A leucine in a loop of the thiamine biosynthesis protein ThiS, from an unclassified Chloroflexota, sat between a glutamate and a second leucine, offering a hydrophobic foothold beside a charged patch. The design set against it was a helical minibinder of 93 residues. All structures and binding effects described here were computed, so they remain predictions.

Target sequence: MTITIIYRRTETQIEKPVDLTVSKLLNQMNLLPEANLVIRKGELLTEHELIKDGDIIKIVPVISGGQL

Starting binder: DKKLEMARKIGKEMQKIFDEFVDKIKKAAGSGGSKKELKKLRKEFRRALLRVFLKYFEDEEEEEDSFVRRSVIKSVRALLRMMDRLVEKAMSQ

This is the structural model for those sequences.
């Protein structure tokens, strides 16, 4: 059971851990919640939102551009 | 300062959307609106707020302006949290 993560124009699929929240996802990626917006299906998500199987999650960092 | 004025302009546009949805949430709650209806309004707010953000930051940028972008992201996060609190309160009465 996977989810798709779009970050800095890179698309990655991962196996979804049990009870994955937006905050947990960001922590696993070493990303600060206060420095990133998270989007699903054209909707901004808050830190406590539960991520579901098959979700496509776009992460928009505070600093756009440049290398990863 | 032109960067401060731009951040204020975008922030006012987002605040206007927030105020419109606060009104919608209060009217729905006052009319006996269901939890499902209130959650739908929150979802619509989240979409509307994203559209404003993308209007200013999704298009190609030749120059990056982290001050304006940082300020706007802080505002977006604050408005999202405030709307969540309003909706939770409305659903609990």
């Amino acid at each position: 059971m996977t989810i798709t993560i779009i970050y800095r124009r890179t698309e990655t699929q991962i196996e979804k851990p049990v009870d994955l929240t937006v905050s947990k996802l960001l922590n696993q990626m070493n990303l600060l919640p206060e420095a990133n917006l998270v989007i699903r299906k054209g909707e901004l998500l808050t830190e406590h939102e539960l991520i579901k199987d098959g979700d496509i999650i776009k992460i928009v960092p505070v600093i756009s551009g440049g290398q990863l | 300062d032109k960067k401060l004025e731009m951040a204020r302009k975008i922030g006012k546009e987002m605040q206007k959307i927030f105020d419109e949805f606060v009104d919608k949430i209060k009217k729905a709650a006052g009319s006996g609106g269901s939890k499902k209806e209130l959650k739908k309004l929150r979802k619509e707010f989240r979409r509307a707020l994203l559209r404003v953000f993308l209007k200013y930051f999704e298009d190609e940028e030749e120059e990056e302006d982290s001050f304006v972008r940082r300020s706007v992201i802080k505002s977006v996060r604050a408005l999202l949290r405030m709307m969540d609190r309003l909706v939770e309160k409305a659903m609990s009465q």

That leucine was the target's Leu44, and the binder met it with Arg46, Leu49 and Leu50 from helix 2 and Leu80 from helix 3. Nearby, the binder's Phe53, Ile73 and Val76 covered the target's strand residue Leu37. Each variant was compared with the baseline, the best design up to that point, and all mutations were in the binder.

## Tryptophan at 46, glycine at 77

R46W+R77G ranked far lower than the starting design. Binder Arg46 had lain against the target's Glu43 and Leu44, forming salt bridges with Glu43 and Glu49, while Arg77 had touched target Glu34 and paired with Glu47. The variant had no reliable pose. Removing positive charge from an acidic surface was a plausible cause, though neither mutation could be blamed individually.

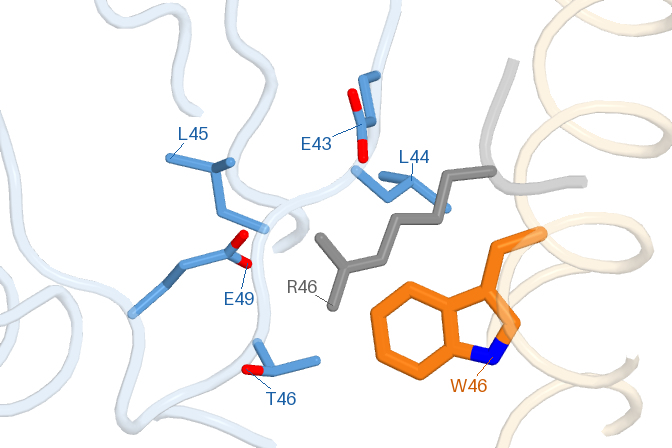
R46W beside target Glu43, Leu44 and Glu49, with the old side chain gray, the new one orange and target residues blue. In every panel, a dashed line is a polar contact in that particular model; the description keeps to bonds found in a majority of the models.

## Methionine at 46, tyrosine at 64

R46M+E64Y also ranked far lower, with no dependable placement on the target. Methionine is long and flexible like arginine but cannot form salt bridges. Binder Glu64, in the loop between helices 2 and 3, had only grazed target residues 63 to 65, so the loss of Arg46 seemed the likelier cause.

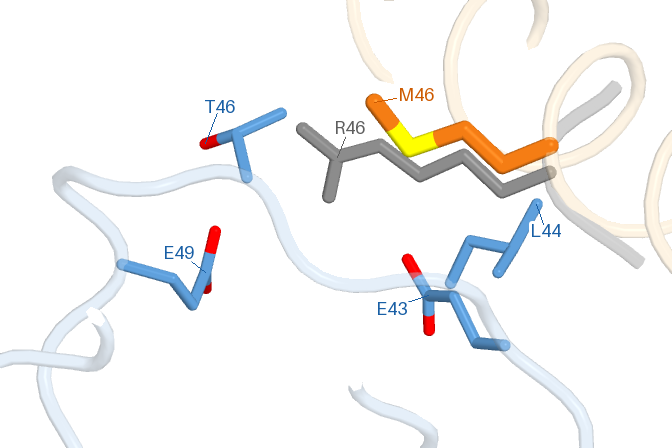
R46M near the target's Glu43, Leu44 and Glu49.

## Two arginines of helix 3

With R69V+R77E, the design ranked far lower. Binder Arg69 had hydrogen-bonded to the backbone of target Pro61 and Val62, which a valine side chain cannot do. Glu77 would have brought negative charge toward target Glu34 and Glu47. Either change might explain why no convincing complex emerged.

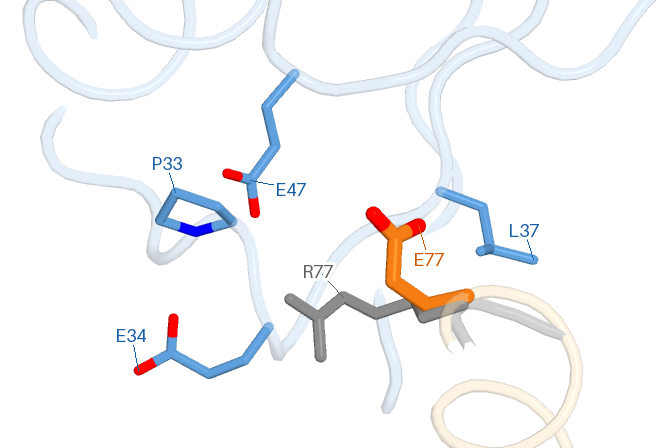
R77E laid onto the earlier pose, with target Pro33, Glu34, Leu37 and Glu47.

## Loop positions 59 and 63

D59E+E63G ranked higher and became the baseline. Neither original residue had made steady contact. Glu59, a methylene longer than aspartate, reached the target's Lys58 and Val60 and formed a salt bridge with the lysine, while Gly63 just brushed target Ser64.

Elsewhere in the loop, binder Glu60 settled against target Arg9, and the backbone of binder Glu61 hydrogen-bonded to Ser64. Longer reach and added flexibility may both have helped the loop engage.

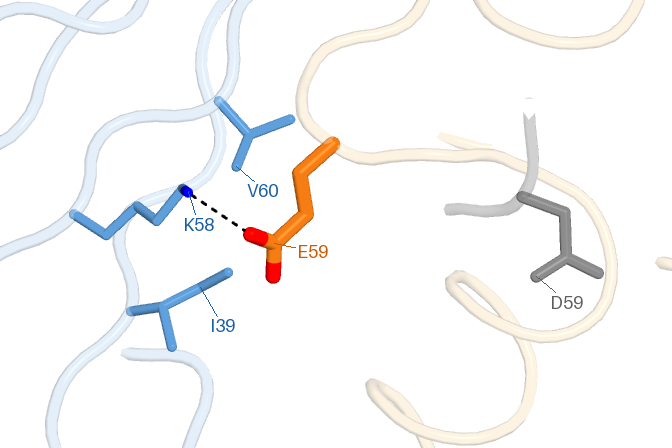
D59E with target Ile39, Lys58 and Val60, the old binder laid onto the new pose.

## Lysine at 59, leucine at 60

E59K+E60L ranked far lower than the new baseline. Both glutamates had paired with target Lys58, and Glu60 had also hydrogen-bonded to the backbone of Arg9. Neither replacement held a steady contact, and the binder's Glu61 lost its bond to Ser64 despite small gains elsewhere. This basic patch apparently suited acidic partners.

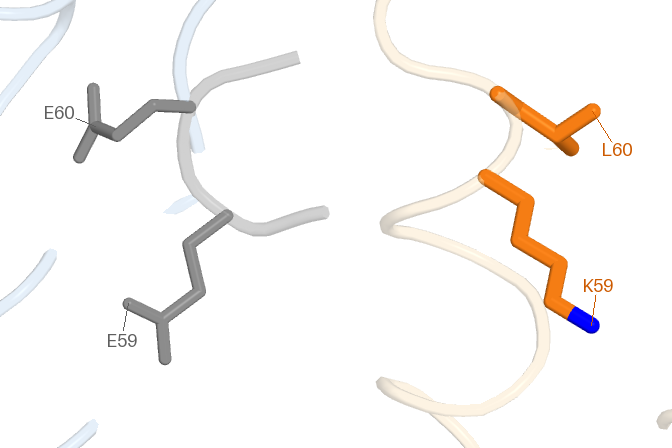
E59K and E60L, with no target residue near enough to draw.

## Phenylalanine at 80

L80F alone ranked far lower. Binder Leu80 had rested on target Leu44, and with phenylalanine there the binding pose became uncertain. Both side chains are hydrophobic, so the larger, rigid ring was probably a poor fit for the space.

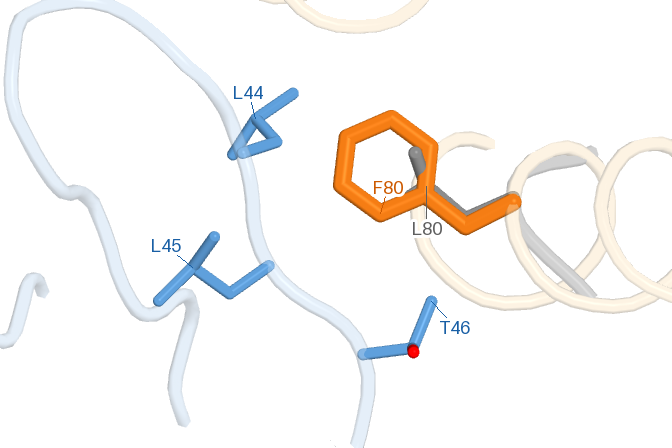
L80F laid onto the earlier pose beside target Leu44, Leu45 and Thr46.

## Histidine at 59, glutamine at 63

The E59H+G63Q variant ranked lower. His59 kept none of the glutamate's contacts with target Lys58 and Val60, Gln63 gave up the light touch on Ser64, and binder Glu60 came off target Arg9. The result again fitted a preference for glutamate at 59, though losing the glycine may have mattered too.

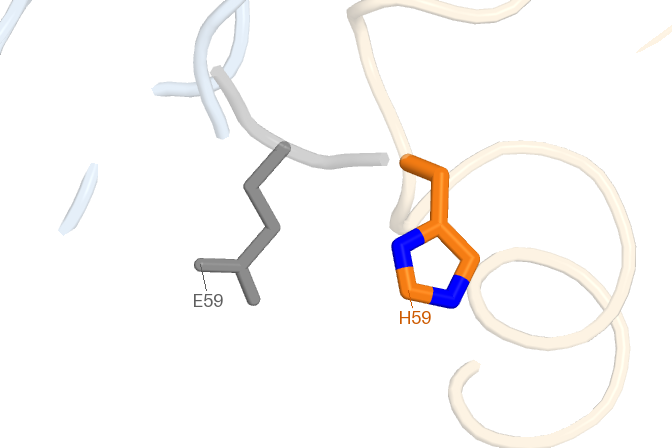
E59H, with no target residue within drawing range.

## Proline at 61

E61P ranked higher and joined D59E+E63G in the baseline. Binder Glu61 had offered a backbone hydrogen bond to target Ser64. The proline instead nestled against the target's own Pro61, Ile63 and Ser64, and binder Glu60 gained contact with target Arg8. The ring probably supplied useful nonpolar surface, and may also have stiffened the loop in a suitable shape.

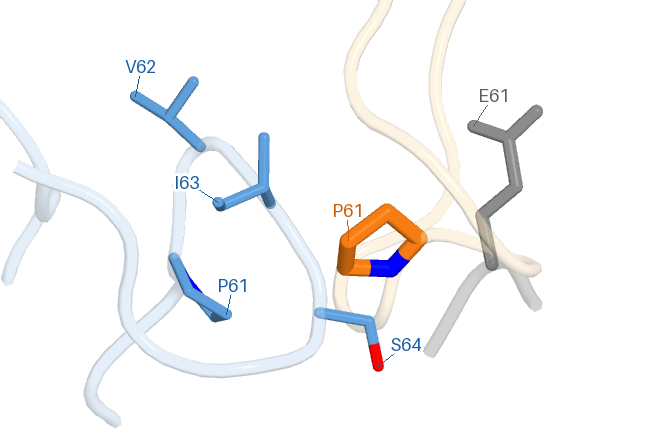
E61P alongside the target's Pro61, Val62, Ile63 and Ser64.

## Alanine in helix 1

R8A left the ranking about the same and was not kept. The binder's position 8 made no lasting contact with the target as either arginine or alanine.

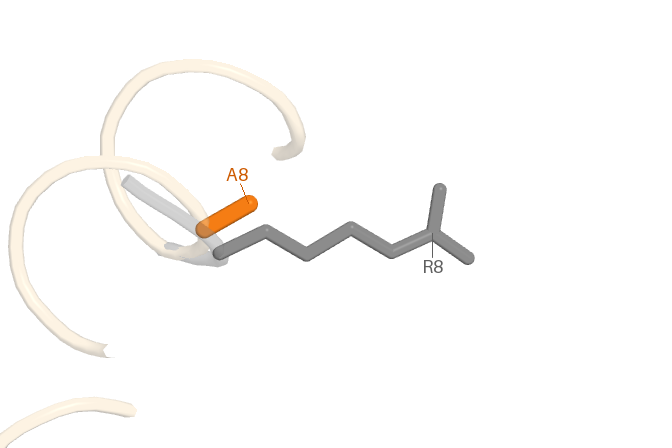
R8A, with no target residue close enough to show.

## Glutamine at 43

K43Q ranked about level with the baseline. The binder's Lys43 had leaned on the target's Glu43, and glutamine kept that contact while adding a hydrogen bond. The bond brought no clear benefit, perhaps because it competed with water, and lysine stayed.

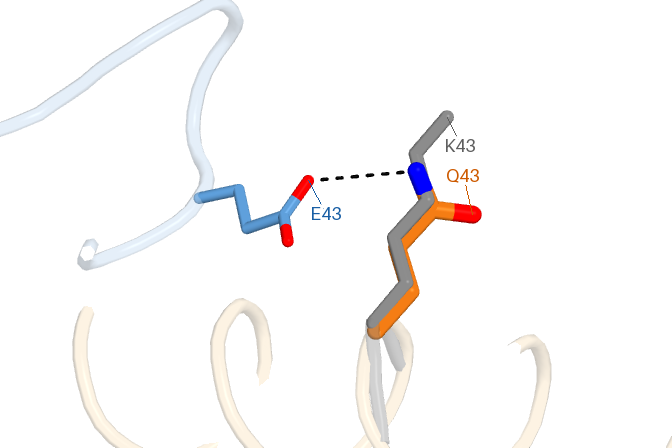
K43Q next to the target's Glu43.

## Asparagine at 65

D65N made little difference to the ranking. Binder Asp65 had touched target Ile63, whereas asparagine found no steady partner. That contact therefore seemed dispensable, and the baseline was unchanged.

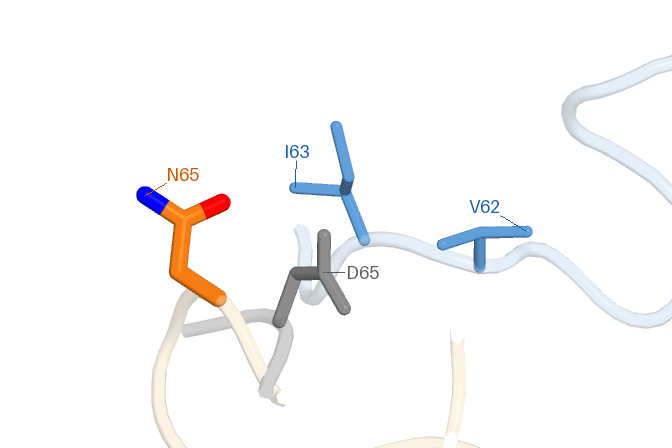
D65N near target Val62 and Ile63.

## Glycine at 50

L50G ranked far lower. Binder Leu50 had filled the space among target Ile39, Gly42 and Leu44, and glycine only skimmed the last two. Binder Leu54 picked up Ile39 and Glu58 paired with target Lys58, but Glu59 lost its salt bridge and its contact with Val60, and Glu60 left Arg9. The leucine likely anchored the interface, and glycine may also have destabilized helix 2.

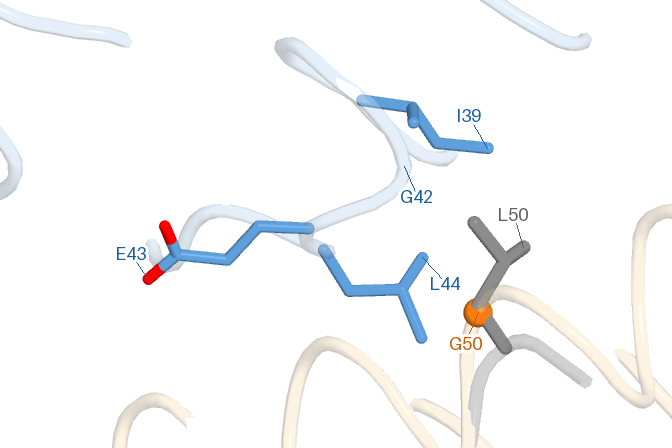
L50G facing target Ile39, Gly42, Glu43 and Leu44.

## Phenylalanine at 49, lysine at 81

The pair L49F+R81K ranked lower. Binder Leu49 had packed against target Leu44, which the bulkier phenylalanine hardly reached. Arg81 had formed a salt bridge with target Glu47, but the shorter lysine merely grazed Thr46. Either loss could have outweighed a new backbone hydrogen bond between binder Arg46 and target Leu44.

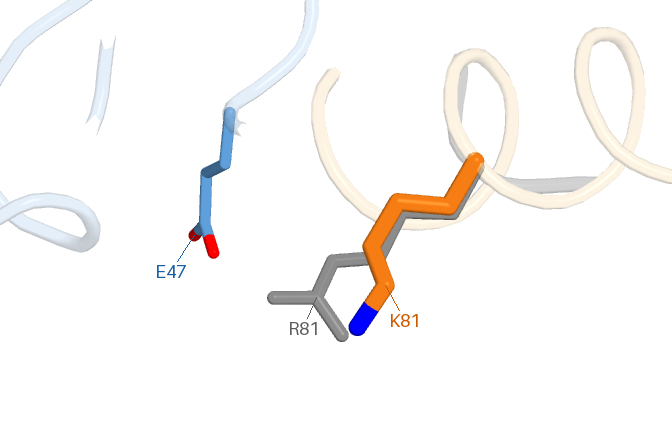
R81K near the target's Glu47.

## Lysine at 47, histidine at 77

R47K+R77H ranked higher, and both mutations were carried forward. Binder Lys47 stayed against target Glu43 but lacked the arginine's hydrogen bond to the Lys41 backbone. In the baseline, Arg77 had touched target Pro33 and Glu34 and bonded to the Pro33 backbone. His77 kept that bond and the Glu34 contact, added a bond to the Asn36 backbone, and packed against Leu37. Binder Leu80 also gained contact with Thr46.

The compact ring, able both to hydrogen-bond and to pack, was the likelier source of the gain, although it was never tested alone. Position 77 evidently did not require arginine.

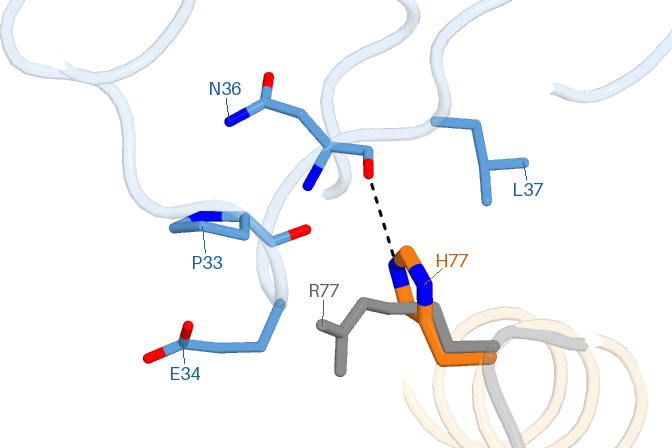
R77H among target Pro33, Glu34, Asn36 and Leu37.

## Threonine at 62

For E62T the ranking was essentially unchanged, so glutamate remained. Binder Glu62 had formed a salt bridge with target Arg9, while threonine made only glancing contact with Ser64. New contacts from binder Pro61 to target Val62 and from binder Asp84 to Thr46 may have compensated.

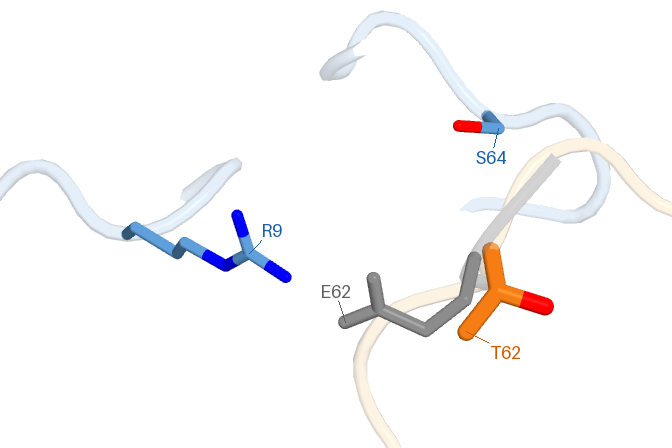
E62T with the target's Arg9 and Ser64.

## Glycine at 50, alanine at 70

L50G+R70A ranked far lower. Gly50 again lost target Ile39 and scarcely met Gly42 and Leu44, while Ala70 kept only a trace of the arginine's contact with target Val62. Binder Glu59 and Glu60 lost contacts too, and a new salt bridge from binder Lys43 to target Glu43 did not make up for it. Since L50G had already been costly alone, the effect of R70A remained unclear.

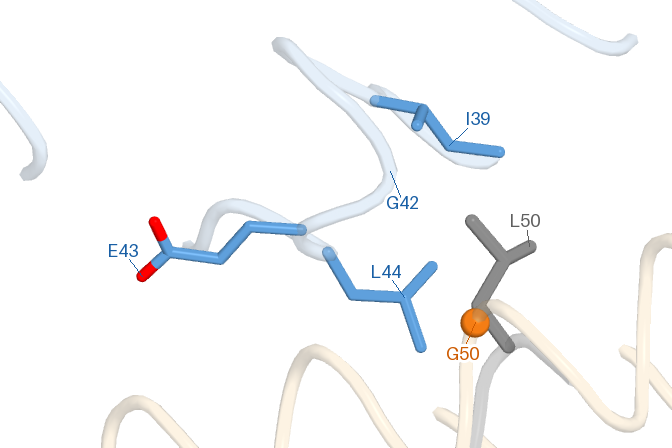
L50G opposite target Ile39, Gly42 and Leu44.

## The resulting design and the target's preferences

The best design carried R47K+D59E+E61P+E63G+R77H. It ranked far higher than the start, with a confidently predicted interface.

Final binder: DKKLEMARKIGKEMQKIFDEFVDKIKKAAGSGGSKKELKKLRKEFRKALLRVFLKYFEEEPEGEDSFVRRSVIKSVHALLRMMDRLVEKAMSQ

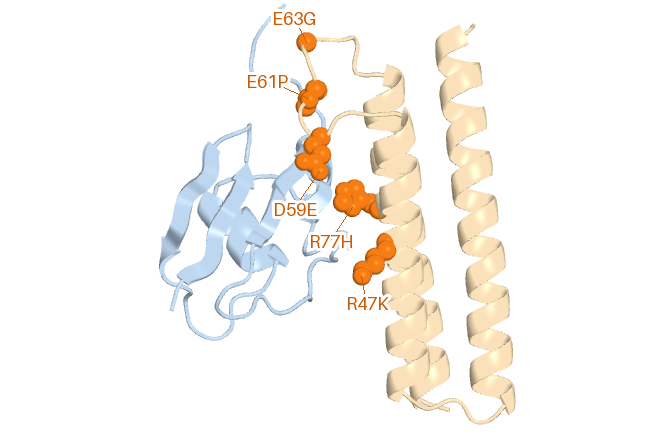
The final complex, with the target pale blue, the binder pale orange and side chains that differ from the start as orange spheres.

The predictions favored closely fitted aliphatic side chains around target Leu44 and Ile39. Leucine at binder positions 50 and 80 had the clearest support, with weaker evidence at 49, which argued against leaving a cavity or introducing aromatic rings there. Binder Phe53, Ile73 and Val76 covered target Leu37 in both the starting and final models but were never varied.

Around that core, the predictions favored matched charges: binder Arg46 toward target Glu43 and Glu49, and glutamates at binder 59 and 60 toward target Lys58, Arg8 and Arg9. Variants that neutralized or reversed these charges ranked lower, though always with more than one mutation present.

The preferred loop also had proline at 61, against target Pro61 and Ile63, and glycine at 63. On helix 3, the best model used Arg69 and His77 to hydrogen-bond to the target's backbone, while variants with valine at 69 or glycine or glutamate at 77 fared poorly. Binder positions 8, 43, 62 and 65 tolerated the substitutions tried and looked the safest places for change.